Side-chain replacements in a nanobody against a CI repressor-like protein

The target was a bacteriophage CI repressor-like protein from Marinobacter.

Target sequence: MNSMSSEVDTVLSRMKKIFGVERDADLARALAISPQTLSSWRQRAAVPYALCAECAKTKGASLDWLLYGEGHMMRDKSASPATFNPNATGEDSVIRMQIYEILESLPHEDLEDILSEAAHRQRLRALEHRFETLQAQFFDNQESEGSMPSKKTA

Starting nanobody, numbered sequentially along the chain: EVQLVESGGGLVQPGGSLTLSCAASGSYFIILRQAWYRQAPGKKRELVAEITLLGEIKYMDSVKGRFTISRDNAKNSVYLQMNSLRAEDTAVYYCAAVSIGDDGKPTFHWGQGTLVTVSS

Here is the predicted structure of the unmutated complex.
Amino acid sequence: MNSMSSEVDTVLSRMKKIFGVERDADLARALAISPQTLSSWRQRAAVPYALCAECAKTKGASLDWLLYGEGHMMRDKSASPATFNPNATGEDSVIRMQIYEILESLPHEDLEDILSEAAHRQRLRALEHRFETLQAQFFDNQESEGSMPSKKTA
Amino acid sequence: EVQLVESGGGLVQPGGSLTLSCAASGSYFIILRQAWYRQAPGKKRELVAEITLLGEIKYMDSVKGRFTISRDNAKNSVYLQMNSLRAEDTAVYYCAAVSIGDDGKPTFHWGQGTLVTVSS
């Protein structure tokens, strides 16, 4: 369970739960990839974060749950809580107040864990943003010629 | 590494149809997203249609209802069916993809482009 590749194994296990399958072969089929691709990620201990983000978004799953096992597996799509907080006047003040009440009742060690999780969530949002930005920059840069892609020869 | 091979461009009359194809090949990859972009002379490259790994689709407004993107996962191929073509659809069409390799990192790819000319 706690081998060098345990993070990838755990993430792929939760991915299988999101897709409703139990075997790697079935997950590979659901993702339309080869089983060798999954095996390579396990061998390299490489978490495919961009894939995880895409799958969580499409399946309505929580990315935090998928990557870290935190919170609920699925989100309520009809509520769209983060993006839909109903243009709450000036912020999510109701939610913020509820969070403060909870935090005041928690021992120090729980606060440290919550701080770590908040930092992880912040990093995940930044990763999603960087991915979208890099994708847009890569595709927008084709206006400038002169760089003939020579990676392929006919 | 992932290679994108495009086909299907050509000359067509207004109101006509074309099907563009883009086949992806390579080892140890998954195509997370595949898209068609186009670039008309003197204009910026623009996203035409995009399809994600799990089948979510987006179109630019001007092609909705006329263009259809689809994917054949078994062939690692994406298609753009273009109907009711107009002169403003004239452009070089590029296939683009975001892949994930054995290191889990995303890599971005362009095809060479295929010219679509809509002219009488």
């Amino acid at each position: 369970m706690n081998s060098m590749s345990s993070e990838v194994d755990t993430v792929l296990s939760r991915m299988k739960k999101i897709f409703g399958v139990e075997r790697d072969a079935d997950l590979a089929r659901a993702l339309a990839i080869s089983p060798q691709t999954l095996s390579s990620w396990r061998q390299r201990a490489a978490v495919p974060y961009a894939l995880c983000a895409e799958c969580a978004k499409t399946k309505g799953a929580s990315l935090d749950w998928l990557l870290y096992g935190e919170g609920h597996m699925m989100r309520d799509k009809s509520a769209s809580p983060a993006t839909f907080n109903p243009n709450a006047t000036g912020e999510d003040s109701v939610i913020r107040m509820q969070i403060y009440e909870i935090l005041e009742s928690l021992p120090h060690e729980d606060l440290e864990d919550i701080l770590s999780e908040a930092a992880h969530r912040q990093r995940l949002r930044a990763l999603e943003h960087r991915f979208e930005t890099l994708q847009a920059q890569f595709f927008d840069n084709q206006e400038s010629e002169g760089s003939m892609p020579s990676k392929k020869t006919a | 590494e992932v290679q994108l091979v495009e086909s299907g461009g050509g000359l067509v009359q207004p109101g006509g149809s074309l099907t563009l194809s883009c086949a992806a090949s390579g080892s140890y990859f998954i195509i997370l997203r595949q898209a068609w972009y186009r670039q008309a002379p003197g204009k910026k490259r623009e996203l035409v249609a995009e399809i994600t790994l799990l089948g979510e689709i987006k179109y630019m407004d001007s092609v909705k209802g006329r263009f259809t993107i689809s994917r054949d996962n078994a062939k690692n191929s994406v298609y753009l069916q273009m109907n009711s073509l107009r002169a403003e659809d004239t452009a070089v069409y590029y296939c683009a993809a975001v892949s994930i390799g054995d290191d889990g990192k995303p890599t971005f790819h362009w095809g060479q482009g295929t010219l679509v000319t809509v002219s009488s």

Every structure and every change in binding described here was predicted, and none was measured.

The first variant was F29A/V98F. Binder F29, in CDR1, grazed target T37, and V98, in CDR3, rested against target Q135. The pair was disfavored by the calculation. No reliable pose emerged, so there were no new contacts to interpret, and this variant alone could not show which replacement was responsible.

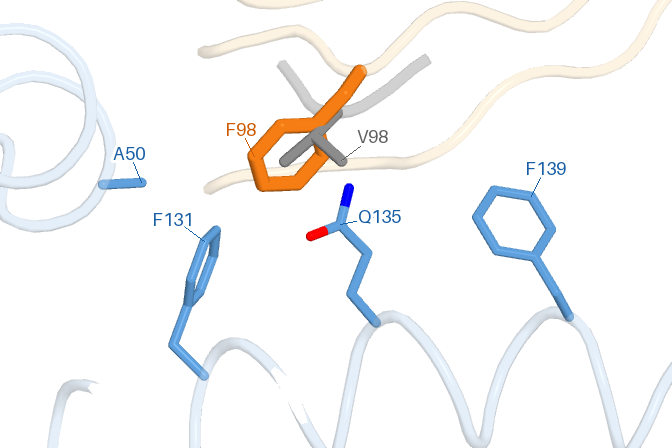
V98F with target A50, F131, Q135 and F139, showing the old side chain in gray, the new one in orange and target residues in blue. Dashes in these pictures mark polar contacts in a single prediction; the discussion ignores those that don't recur across predictions.

K105R replaced a CDR3 lysine that had no persistent contact with the target. The calculation was indifferent, and the parent sequence was kept. Arginine found no steady partner either, which probably explains why exchanging one positive side chain for another mattered little.

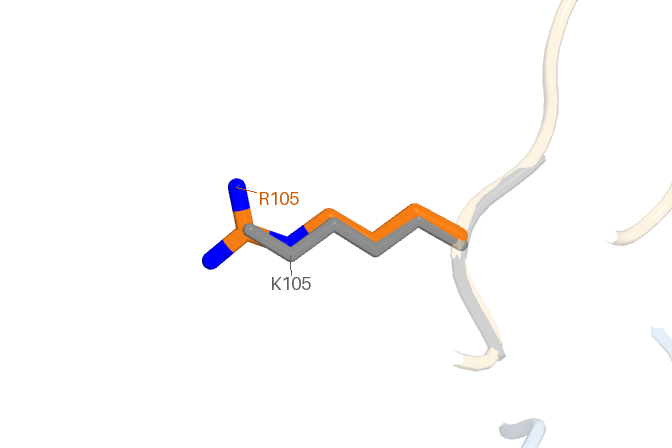
K105R, with no target residue near enough to draw.

F29A was then tried alone, removing the ring that grazed target T37. The calculation favored it, and it entered the parent sequence. Alanine made no lasting contact, but the binder shifted and its D102 came against target S40. Losing the bulky ring may have let the loops settle better. The result also pointed to V98F as the likely liability in the earlier pair.

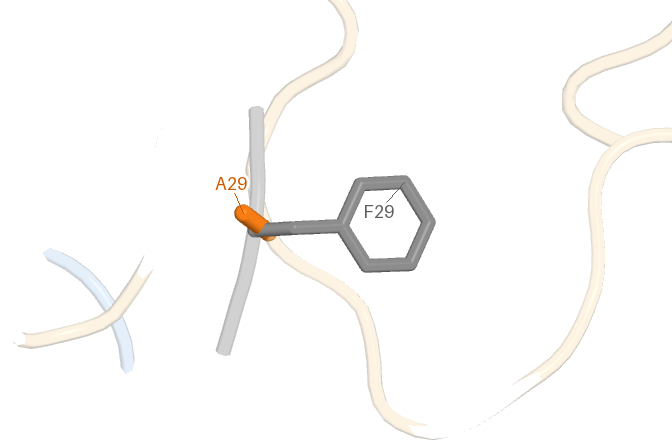
F29A, with no target residue within drawing range.

I100L/G104A changed two CDR3 positions. Binder I100 lay against target W41, A50 and L51, while G104 only skimmed target W41 and the stretch from A46 to Y49. This variant was favored, and both replacements were carried forward. L100 retained just the W41 contact, whereas A104 packed against target W41, A46 and P48. The added methyl group plausibly filled a small hydrophobic gap, although neither replacement was tested alone.

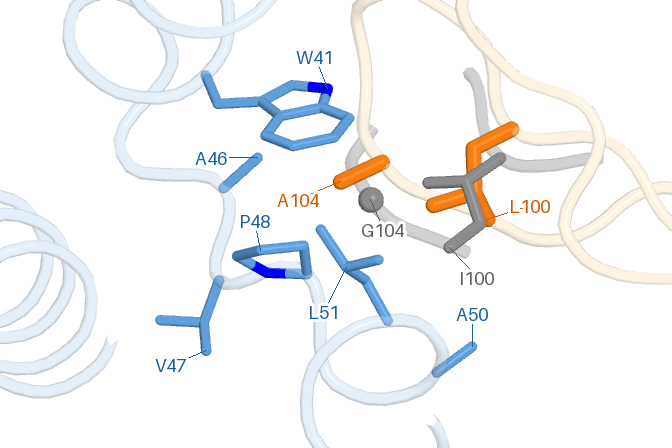
I100L/G104A with target W41, A46, V47, P48, A50 and L51.

E56S/D102V removed two acidic side chains: binder E56, in CDR2, which touched target T58, and D102, which touched target S40 and R44. The calculation showed no clear preference, so the parent sequence stood. Serine hardly reached T58, while valine kept both of the aspartate's neighbors. Neither charge seemed essential, unless opposing effects had cancelled.

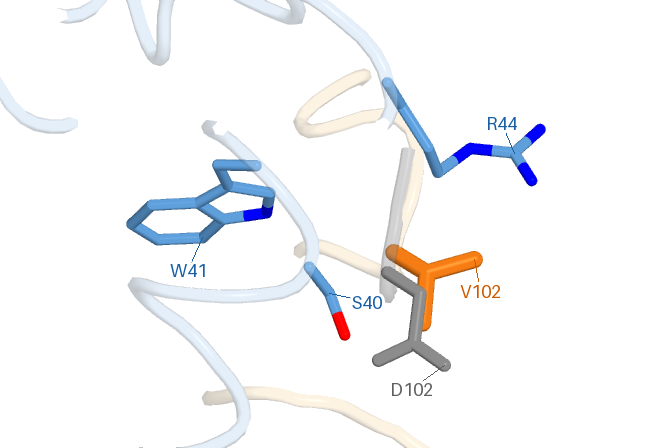
D102V with target S40, W41 and R44.

Next came A29N/E50Y. In the parent sequence, binder A29 now rested on target T37, and E50, in CDR2, had no steady partner. The pair was neither favored nor disfavored and was not retained. In a shifted pose, N29 still met T37 and Y50 just brushed target K57, so the larger side chains apparently added little useful contact.

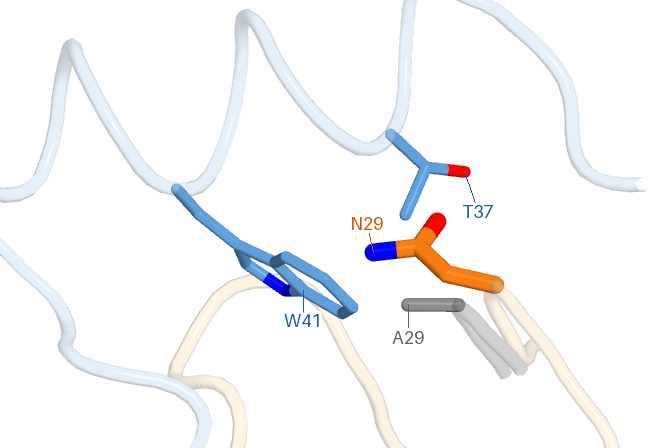
A29N with target T37 and W41, with the earlier binder overlaid on the new pose.

L54Y replaced a CDR2 leucine that sat against target F19, C55 and T58. It was disfavored by the calculation and dropped. The binder moved, leaving the tyrosine against target E54 and T58. Binder E56 lost its contact with T58, although D102 gained a backbone hydrogen bond to target S40. The nonpolar patch at target F19 and C55 probably suited leucine better than a longer ring with a polar tip.

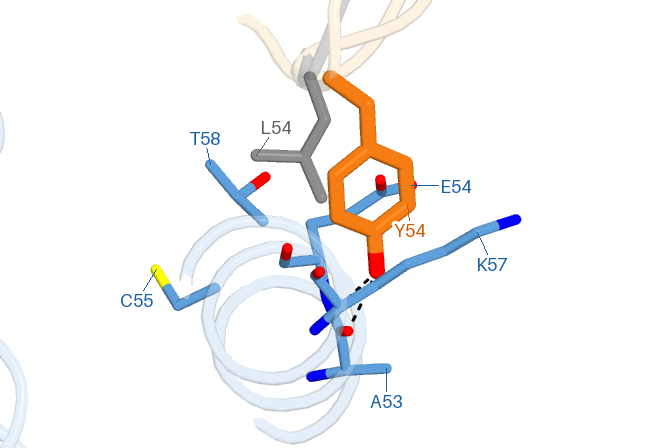
L54Y with target A53, E54, C55, K57 and T58, with the earlier binder overlaid on the new pose.

L53F altered the neighboring leucine, which only lightly touched target L31 and L51. The calculation favored this replacement, and it joined the parent sequence. Phenylalanine packed against both leucines and also reached target C55. Its larger nonpolar surface appeared to fill space that leucine had left open.

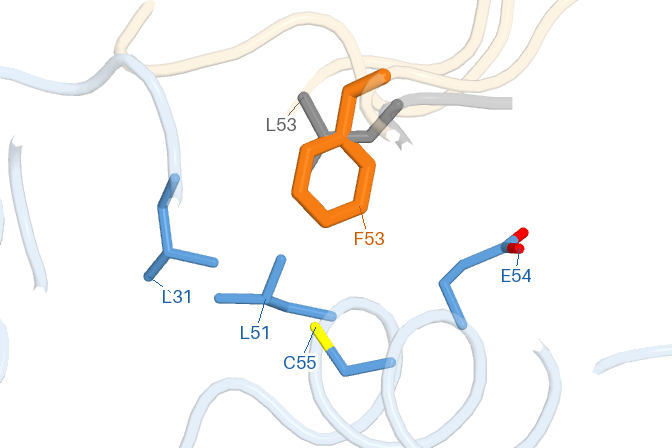
L53F with target L31, L51, E54 and C55.

E56D shortened the acidic binder side chain lying against target T58. Predicted binding was essentially unchanged, and glutamate stayed. The pose shifted and aspartate formed a hydrogen bond to T58. That bond may have been worth little more than the packing and the interactions with water that it displaced.

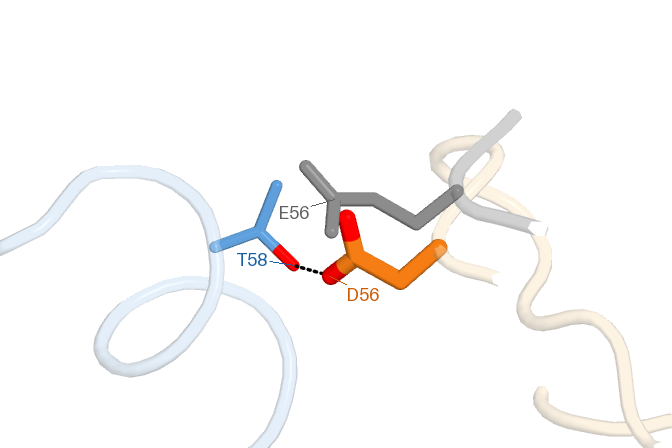
E56D with target T58.

D103W/H109Y introduced two large aromatic residues into CDR3. Binder D103 had glancing contacts with target R44 and A46, as H109 did with target F138. The variant was strongly disfavored and was discarded. With the binder repositioned, W103 lay against R44 and Y109 had no regular partner. Added bulk, or the loss of a negative charge near the arginine, could have been costly, but the contacts did not explain so large a decline.

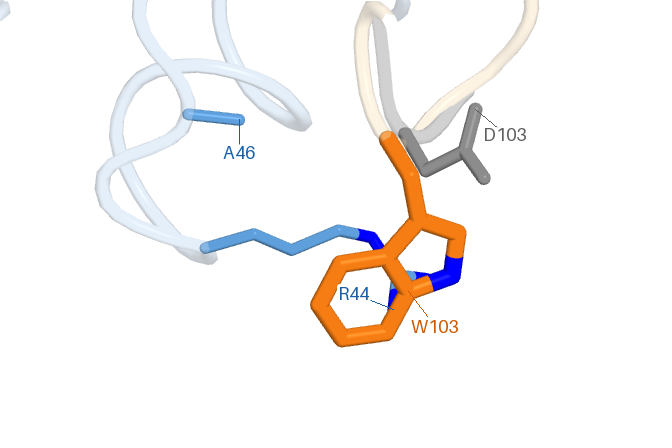
D103W with target R44 and A46, with the earlier binder overlaid on the new pose.

G101Y put a side chain on the CDR3 glycine that made a backbone hydrogen bond to target W41. The calculation strongly disfavored it, and glycine was kept. The variant could not be placed reliably on the target. Glycine permits backbone angles that other residues resist, so tyrosine may have disrupted the loop shape that supported this bond.

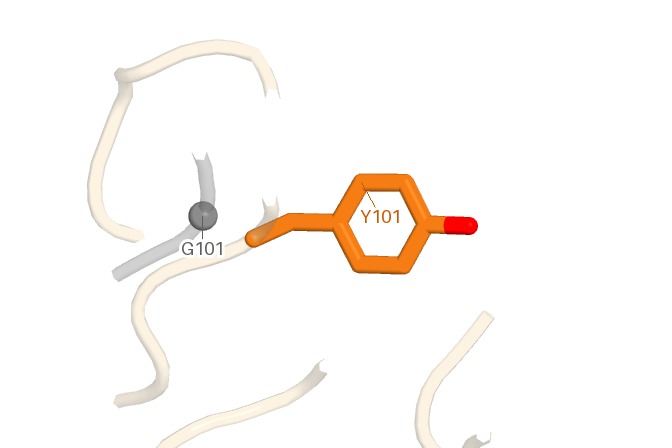
G101Y overlaid on the earlier design's pose, with no target residue near enough to draw.

In L32D/F108G, the residues replaced were binder L32, in CDR1, which packed against target A50 and L51, and F108, in CDR3, which packed against target L134 and F138. This pair was heavily disfavored, leaving the parent sequence unchanged. No dependable pose was obtained. Placing a charge against a nonpolar surface and removing an aromatic contact were both plausible causes, and their effects could not be separated.

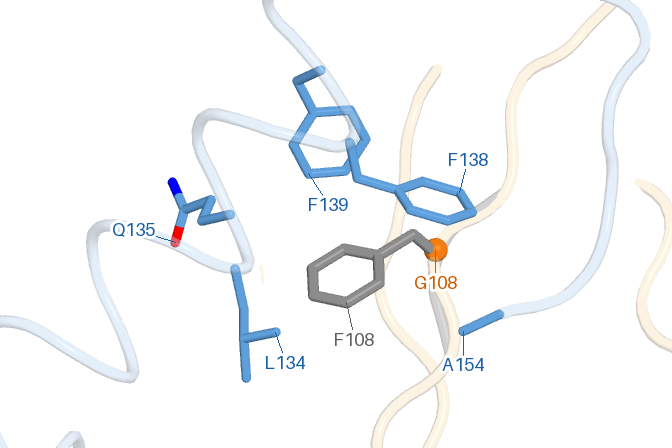
F108G overlaid on the earlier design's pose, with target L134, Q135, F138 and F139.

A104G/F108L trimmed binder A104, seated against target W41, A46 and P48, along with F108, seated against target L134 and F138. The calculation disfavored the variant by a wide margin, and it was set aside. In the altered pose, G104 only skimmed W41 and P48, and L108 lay against target E91. The looser contact at 104 fitted a useful role for the alanine methyl group, though losing the ring at 108 may also have contributed.

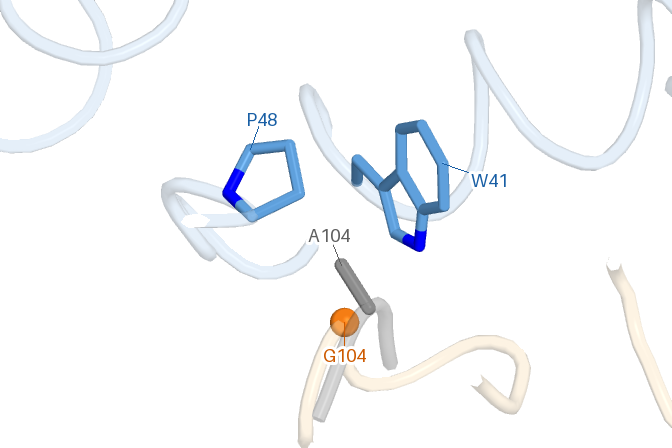
A104G with target W41 and P48, with the earlier binder overlaid on the new pose.

A104V/F108G enlarged the alanine facing target W41, A46 and P48 and removed the ring facing target L134 and F138. It was disfavored, and neither replacement was kept. Valine preserved the alanine's contacts and added target V47, while G108 made a backbone hydrogen bond to target E101. As the pose changed, binder R33 gained hydrogen bonds to target S93 and the G90 backbone, and binder E50 gained one to S93, but L100 lost target W41. The new contacts apparently did not make up for the lost packing.

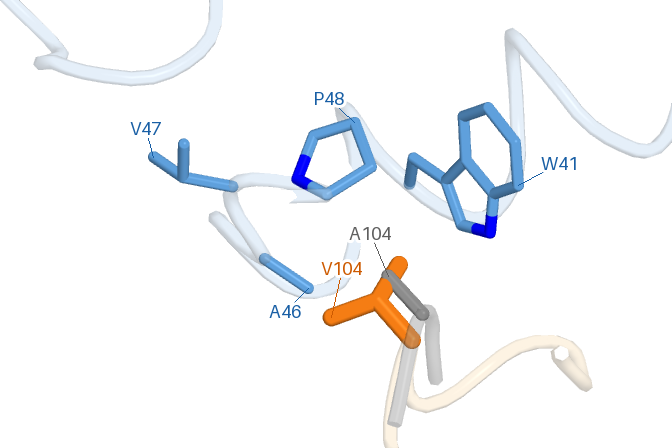
A104V with target W41, A46, V47 and P48, with the earlier binder overlaid on the new pose.

I31L changed a CDR1 residue that had no consistent target contact. It was neutral in the calculation, and isoleucine remained. Leucine likewise found no partner, and although binder D102 lost its packing against target R44, that contact seemed to count for little.

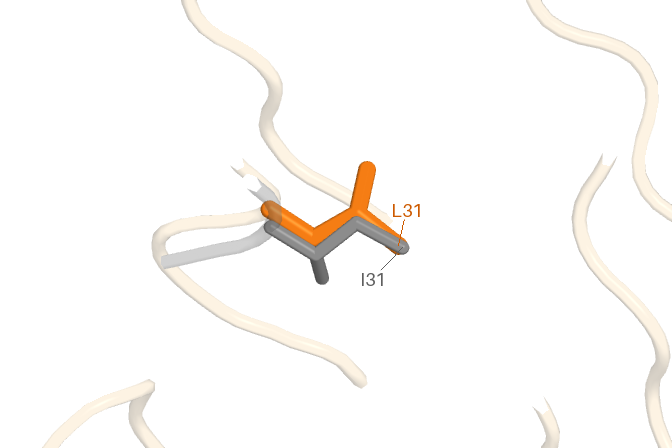
I31L, with no target residue close enough to show.

I30L/P106S replaced binder I30, in CDR1, which lay against target I33, and P106, in CDR3, which lay against target A50. The pair was favored by the calculation and was adopted. L30 kept the I33 contact, while S106 only brushed target A50, V94 and Q98. The pose shifted, bringing binder V98 against target V94 and L100 against target L51. Binder D102 gained a hydrogen bond to target T37 and gave up packing on S40 and R44. The benefit may have come from this reseating of CDR3, perhaps eased by removing the rigid proline, but neither replacement was isolated.

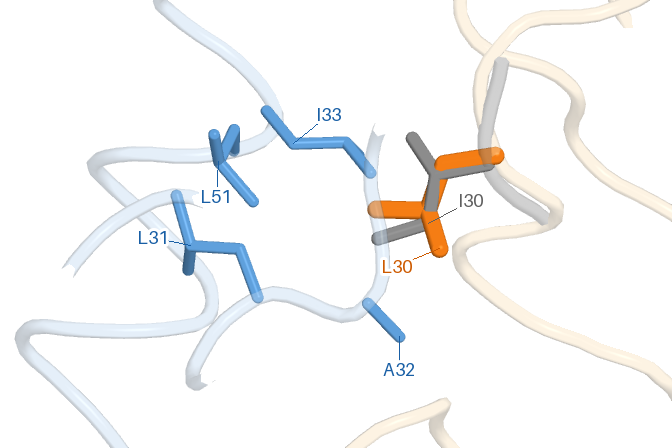
I30L with target L31, A32, I33 and L51, with the earlier binder overlaid on the new pose.

The best design overall carried F29A/I30L/L53F/I100L/G104A/P106S. It was strongly favored over the starting nanobody, and its interface was predicted with confidence.

Final sequence: EVQLVESGGGLVQPGGSLTLSCAASGSYALILRQAWYRQAPGKKRELVAEITFLGEIKYMDSVKGRFTISRDNAKNSVYLQMNSLRAEDTAVYYCAAVSLGDDAKSTFHWGQGTLVTVSS

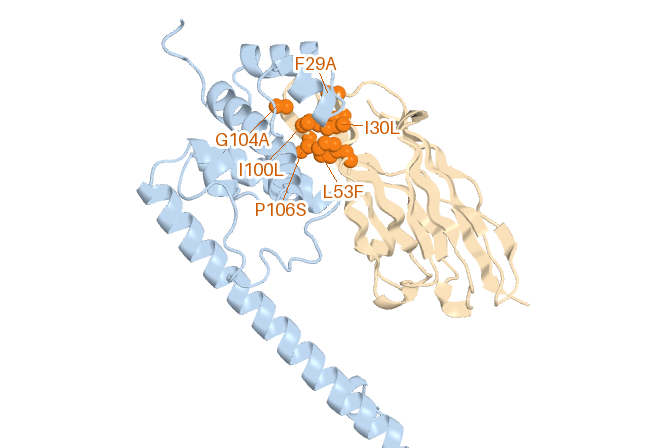
The whole final complex, with the target in pale blue, the binder in pale orange and the side chains that differ from the start as orange spheres.

Taken together, the predictions favored hydrophobic side chains sized to two neighboring patches on the target. On the patch formed by target L31, I33, A50, L51, C55 and T58, the preferred binder had phenylalanine at 53 and leucines at 30, 32 and 54, with a salt bridge from binder R33 to target E54 alongside. Around target W41, A46 and P48, it had leucine at 100, glycine at 101 and alanine at 104, with backbone hydrogen bonds from G101 to W41 and from D102 to target S40, W41 and R44. Alanine was preferred to phenylalanine at binder position 29, near target T37. Binder V98 and F108 also supplied packing, although their partners changed with the pose and ended up around target V94.

The predictions argued against tyrosine at binder positions 54 and 101, and probably against phenylalanine at 98. On the weaker evidence of paired replacements, they also disfavored aspartate at 32, the D103W/H109Y combination and removal of the ring at 108. Conservative exchanges at 31 and 105, and an added hydrogen bond at 56, brought no clear predicted gain.